Designing a helical minibinder for an AlpA family regulator

The site on this target, an AlpA family phage regulatory protein from Acidithiobacillus, poses a problem of mixed chemistry. Leucine, methionine and phenylalanine side chains lie close to acidic residues and loops, so a binder must cover oily surface while accommodating charges and backbone polar groups. Nothing here has been measured: all structures and outcomes are computational predictions.

Target sequence: MDNRLLDVEALAPLLCLAPRTLYNKLCSDPTTLPPRVKVPGTRGPRWRMSDVQDWFEALPLDTRPADLAVPAKRPGRRRKTA

Starting binder, 92 residues: DKEEIAEFILYGFAEFAQKYLSPRDHREFMRFLFRFFRYNPFEELSLEEIEERLEEHFEIFFRRYGGRLRKARREFKKFFPRFFRELYRRFQ

This is the structural model for those sequences.
Amino acid sequence: MDNRLLDVEALAPLLCLAPRTLYNKLCSDPTTLPPRVKVPGTRGPRWRMSDVQDWFEALPLDTRPADLAVPAKRPGRRRKTA
Amino acid sequence: DKEEIAEFILYGFAEFAQKYLSPRDHREFMRFLFRFFRYNPFEELSLEEIEERLEEHFEIFFRRYGGRLRKARREFKKFFPRFFRELYRRFQ
């Protein structure tokens, strides 16, 4: 997965949040969000898409069926993509 | 560009999930979607292969939660072909 940087407007819909709500959570409850990255010379928070992906996959859900880890076919697949 | 295609799918499916799923099921739906991207490198697949695999992937999702997600599954069956028709129009 690429390392595209997301701002609040790009991350919010992936979390099912309005951007204003995401800003509020950054102030009050940042541990409930994917980890941010610091980007010199930029204003506001940024996230790597890969960190957002890892965050979703690490969520502690008790409805995780074993079959989710084995998609259909894997012909010569690559884990890192540019 | 396969990265643009992946992002188009990501945000289109996120919009579907926001509209038809509870917050709990939205999180699981998005987790399913991100696992799809992890295990299906788009650079090696045609759009038709992506469509076929993605449809199979979410058939498993909805079958697992069938009773609770019956309405959402019905809406997904309408959404999916319309979404991919638009994707083909935009990226072919």

The first trial is R27L+L87V. Binder Arg27, in helix 2, lies against target Leu59, while Leu87, in helix 3, makes no lasting target contact. Predicted binding is much stronger, and both edits are carried forward. The binder shifts, and Leu27 settles against target Leu15 and Phe56, whereas Val87 stays out of contact. Replacing a charge with a hydrophobic group on this oily patch is the likely cause, though the edits are not tested separately.

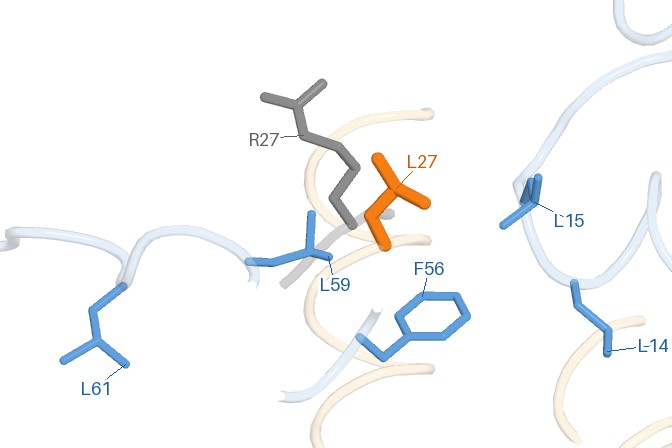
R27L, with the old side chain in gray, the new one in orange, and target Leu14, Leu15, Phe56, Leu59 and Leu61 in blue. These views use one predicted model apiece and draw its polar contacts as dashes; the text counts only contacts that most of the models share.

Next comes R38S+R64Q. Binder Arg38, in helix 2, touches target Gln53 and forms a salt bridge with Asp54; binder Arg64, in helix 3, pairs with target Asp67. The edits are predicted to destabilize the complex greatly. Ser38 hydrogen-bonds to Gln53, but Gln64 finds no steady partner. The lost charge pairing probably matters, although either edit could be responsible.

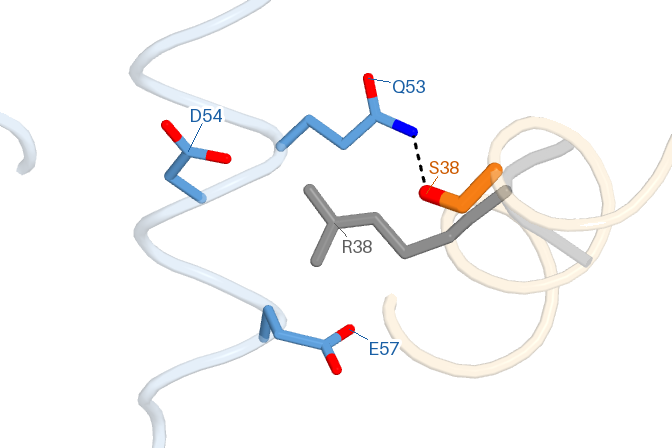
R38S near target Gln53, Asp54 and Glu57.

Y65L replaces a helix 3 tyrosine that only grazes target Asp62. The edit is predicted to be neutral and is not kept. Leu65 has no regular contact, and the binder repositions, suggesting that this tyrosine contributes little here.

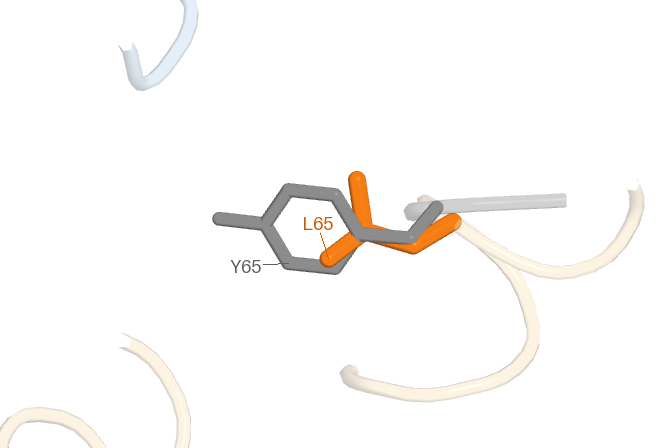
Y65L, with the old binder overlaid on the new pose.

In Y11W+F37L, two aromatic residues change. Binder Tyr11, in helix 1, rests on target Ala10, Pro13 and Leu14 and hydrogen-bonds to the Ala10 backbone; Phe37, in helix 2, touches target Met1. The variant badly underperforms in silico. Leu37 still reaches Met1, but in the shifted pose Trp11 loses both Pro13 and the hydrogen bond. Tryptophan may be unable to reproduce tyrosine's geometry, though F37L could share the blame.

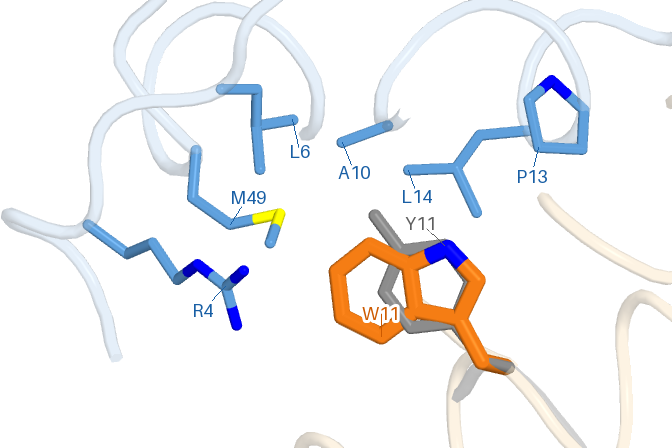
Y11W near target Ala10, Pro13 and Leu14, with the old binder overlaid on the new pose.

E28L+F34Y alters helix 2. Binder Glu28 brushes target Leu61 and Asp62. Phe34 nestles among target Met49, Val52, Gln53 and Phe56, with its backbone hydrogen-bonded to Gln53. Predicted binding is weaker. Leu28 touches Leu61 and Tyr34 keeps the same partners, so these contacts offer no clear explanation. A hydroxyl in largely nonpolar surroundings is one possible cost.

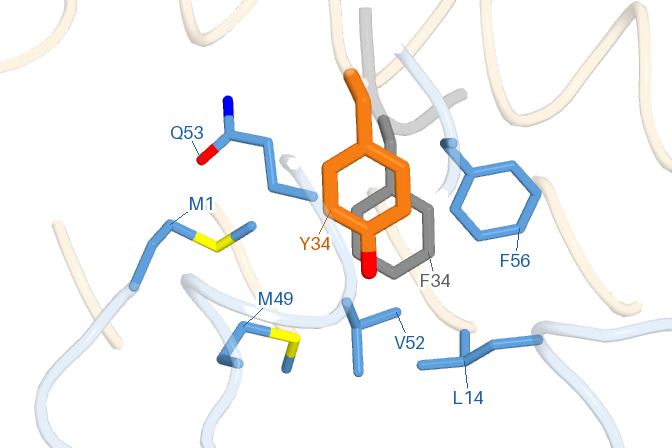
F34Y among target Met49, Val52, Gln53 and Phe56.

E7D shortens the helix 1 glutamate that lies against target Arg4 and forms a salt bridge with it. Predicted binding is essentially unchanged, and Glu7 stays. Asp7 gives up the packing but keeps the salt bridge, so the exact length of this acid seems unimportant.

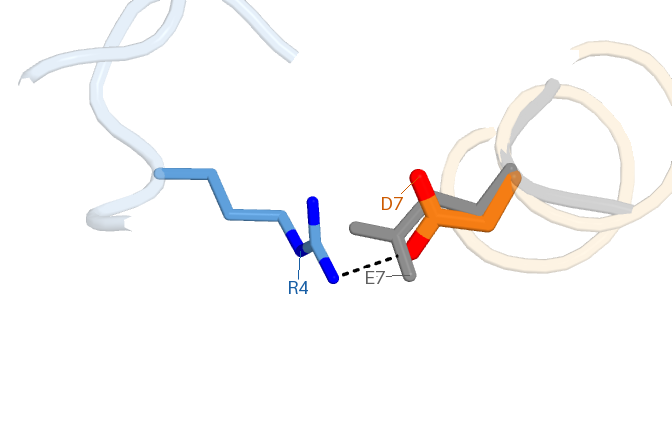
E7D beside target Arg4, with the old binder overlaid on the new pose.

L10M+Y11F changes neighbors in helix 1: Leu10, which contacts target Leu14 and Met49, and Tyr11, with its hydrogen bond to target Ala10. The pair is predicted to be strongly deleterious. The binder moves, Met10 loses Leu14, and Phe11 loses Pro13 and, lacking a hydroxyl, the hydrogen bond. The losses at position 11 echo those with tryptophan, hinting that the hydroxyl helps seat this helix, but L10M may also contribute.

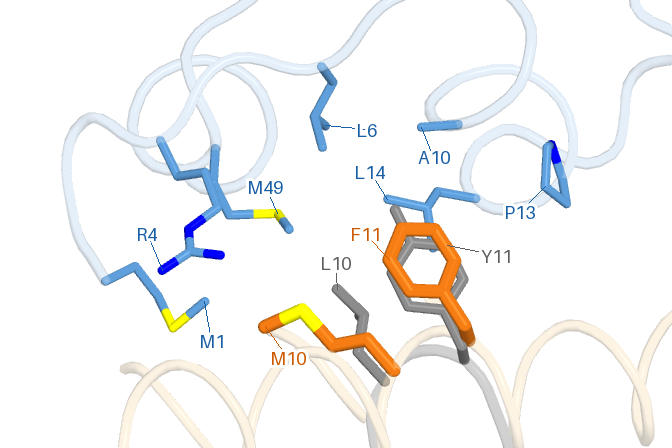
L10M+Y11F near target Ala10, Pro13, Leu14 and Met49.

Y11W+R38S combines edits at binder Tyr11, bonded to target Ala10, and Arg38, paired with target Asp54. Predicted binding is far weaker. No reliable pose emerges, so new contacts cannot be described. Removing polar anchors from both helices may leave the binder poorly located.

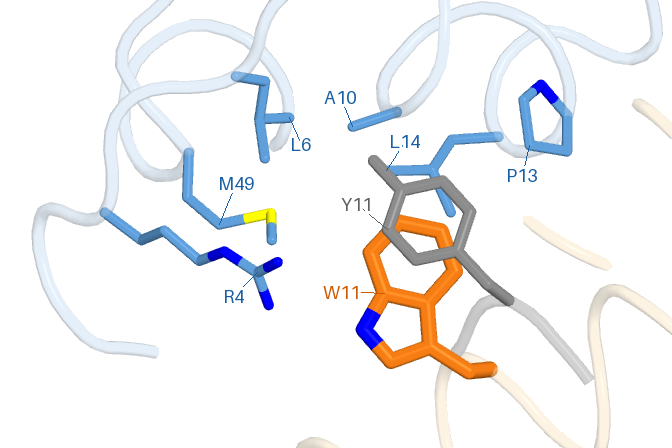
Y11W near target Ala10, Pro13 and Leu14.

Y11F+F34Y takes the hydroxyl from binder Tyr11, beside target Ala10, and adds one to Phe34, beside target Met49 and Phe56. This is predicted to destabilize the complex severely. The binder's placement is again too uncertain to interpret. Although the overall composition is unchanged, where the hydroxyl sits appears to matter.

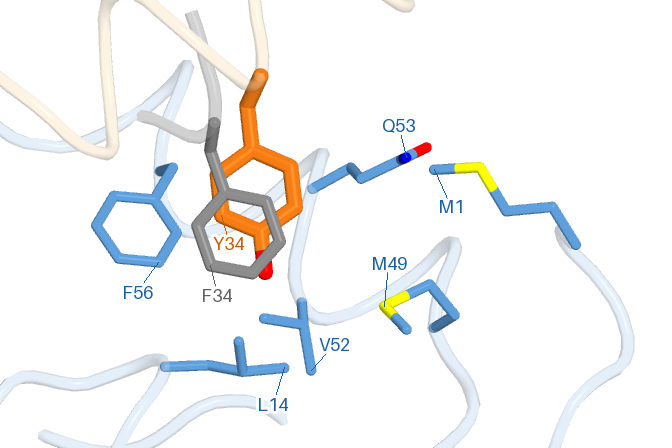
F34Y near target Met49, Val52, Gln53 and Phe56.

R38H changes only the arginine that touches target Gln53 and pairs with Asp54. It underperforms the best design so far in silico. The pose moves, and His38 scarcely reaches Gln53 and forms no salt bridge. Histidine is shorter and mostly uncharged at neutral pH, so this result, like those involving serine, points to a need for a long, positive side chain.

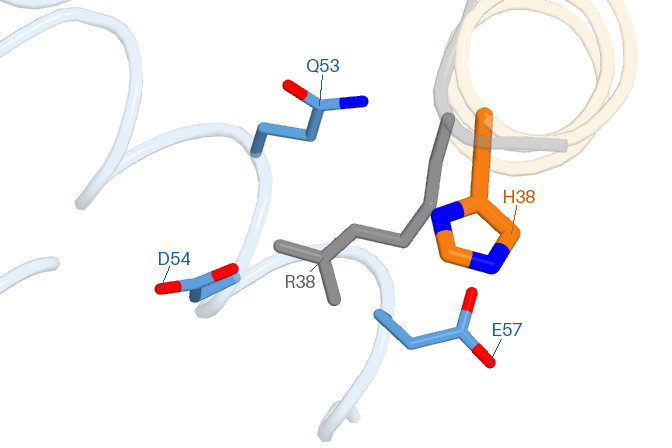
R38H near target Gln53, Asp54 and Glu57.

E7S+F34Y replaces binder Glu7, the partner of target Arg4, and Phe34, which sits against target Met49, Val52, Gln53 and Phe56. The combination is predicted to be highly deleterious. The model gives no trustworthy arrangement. Serine cannot form the salt bridge that aspartate preserves, but that cost cannot be separated from the effect of Tyr34.

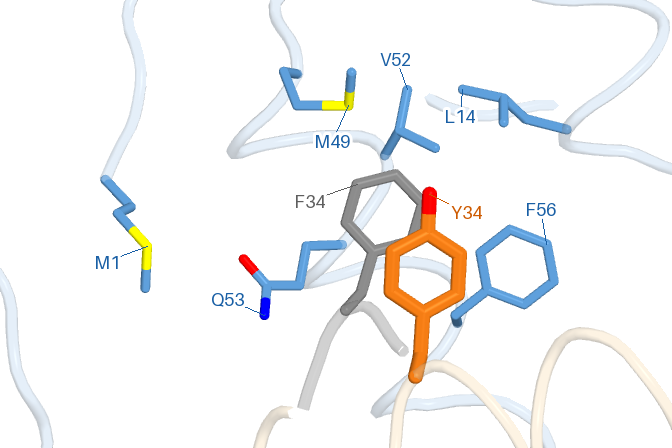
F34Y with target Met1, Leu14, Met49, Val52, Gln53 and Phe56.

E28W+R31W puts two large rings on helix 2. Binder Glu28 only skims target Leu61 and Asp62, while Arg31 lies on Phe56 and Leu61 and hydrogen-bonds to the Leu59 backbone. Predicted binding is much weaker. In a shifted pose, Trp28 touches target Pro65, and Trp31 contacts target Phe56 and Arg64, bonding to the Phe56 backbone instead. These contacts apparently fail to replace arginine's hold on the loop, though the added bulk at either position could be at fault.

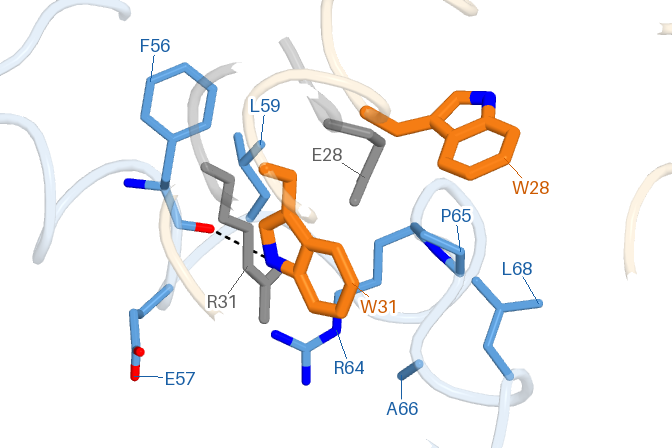
E28W+R31W near target Phe56, Leu59, Arg64 and Pro65.

F34I swaps the ring lying among target Met49, Val52, Gln53 and Phe56 for a branched aliphatic group. On its own, it is predicted to destabilize the complex greatly. Ile34 retains only Gln53 and Phe56, and as the binder shifts, its Leu10 also loses Met49. Hydrophobicity alone seems insufficient: the position probably needs the reach and flat shape of phenylalanine.

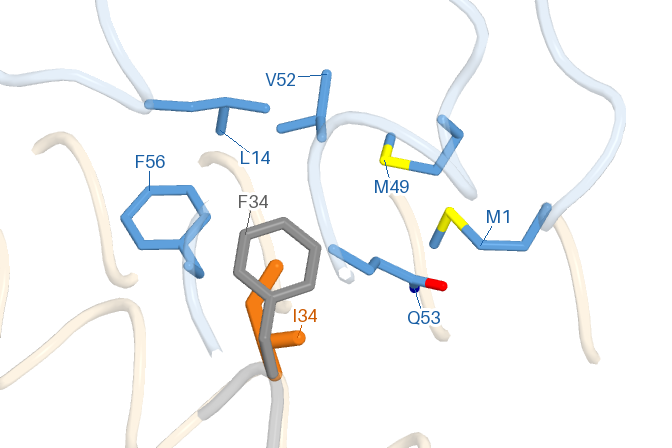
F34I among target Met49, Val52, Gln53 and Phe56.

E28R reverses the charge of the residue at the fringe of target Leu61 and Asp62. The edit is predicted to be beneficial and joins R27L+L87V in the best design so far. The pose adjusts: Arg28 lies against Leu61 and hydrogen-bonds to its backbone, and binder Leu27 gains target Leu59. Arginine can donate a hydrogen bond to a backbone carbonyl, and it may also relieve repulsion near Asp62. The earlier leucine and tryptophan variants make no such bond, though both carry second edits.

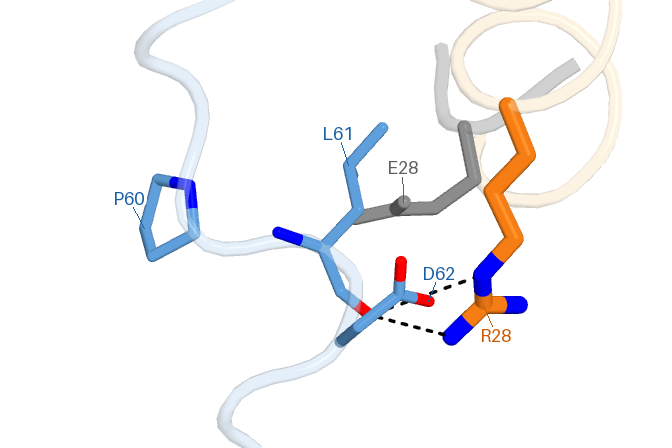
E28R beside target Pro60, Leu61 and Asp62.

P23Y+H26L changes two residues early in helix 2. Both touch target Cys16, and binder His26 also hydrogen-bonds to the target Pro13 backbone. Predicted binding is weaker. Tyr23 bonds to the target Leu15 backbone and Leu26 keeps Cys16, but the Pro13 bond disappears, as does binder Leu27's contact with Leu15. The new bond probably does not repay those losses; neither edit is isolated.

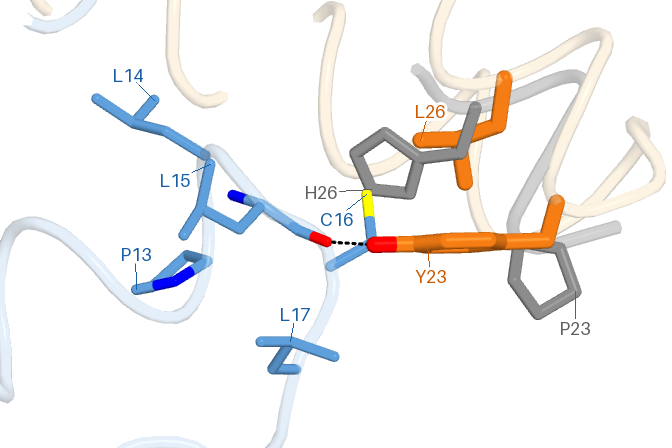
P23Y+H26L near target Pro13, Leu15 and Cys16.

R35L removes a helix 2 arginine that forms a salt bridge with target Glu57. It performs about equally in silico and is not adopted. Leu35 rests against Glu57, and binder Arg38 takes over the salt bridge, which may explain the tolerance.

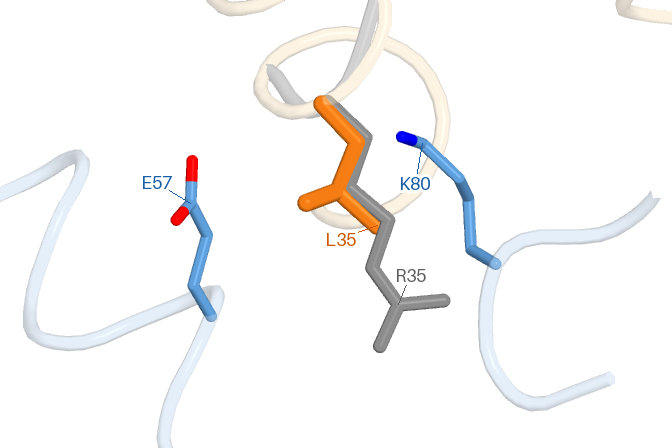
R35L near target Glu57 and Lys80, with the old binder overlaid on the new pose.

L45M changes a binder loop residue with no persistent target contact. It is predicted to be neutral, and Leu45 remains. Met45 makes no steady contact either, as might be expected for a conservative change outside the interface.

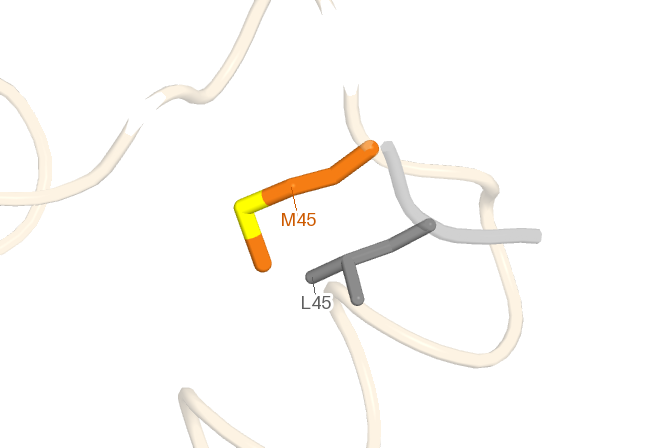
L45M, with no target residue close enough to be drawn.

The best design overall carries R27L+E28R+L87V. Its predicted binding is far stronger than that of the starting binder, and its interface is modelled with confidence.

Final binder: DKEEIAEFILYGFAEFAQKYLSPRDHLRFMRFLFRFFRYNPFEELSLEEIEERLEEHFEIFFRRYGGRLRKARREFKKFFPRFFREVYRRFQ

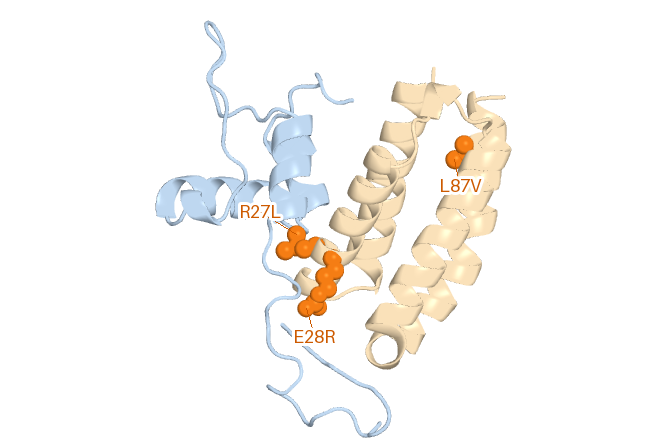
The final complex, with the target in pale blue, the binder in pale orange and the side chains that differ from the start as orange spheres.

The predictions favor a hydrophobic center, carried mainly by helix 2, with polar anchors around it. The clearest evidence, from single edits, supports phenylalanine at binder position 34 against target Met49, Val52 and Phe56, arginine at 38 for target Asp54, and arginine at 28 for the target Leu61 backbone. Paired edits suggest leucine at 27 over target Leu15 and Phe56, and retaining binder Leu10, Tyr11, His26 and Arg31, the last three of which hydrogen-bond to target backbone. Either acid serves at position 7 opposite target Arg4, and positions 35, 45 and 65 tolerate the changes tried.

The models disfavor trading Phe34 for a smaller aliphatic group or stripping the charge from position 38. Less directly, they argue against a hydroxyl at 34, replacing Tyr11 with another aromatic residue, and crowding the target's Leu59 to Asp62 loop with tryptophans.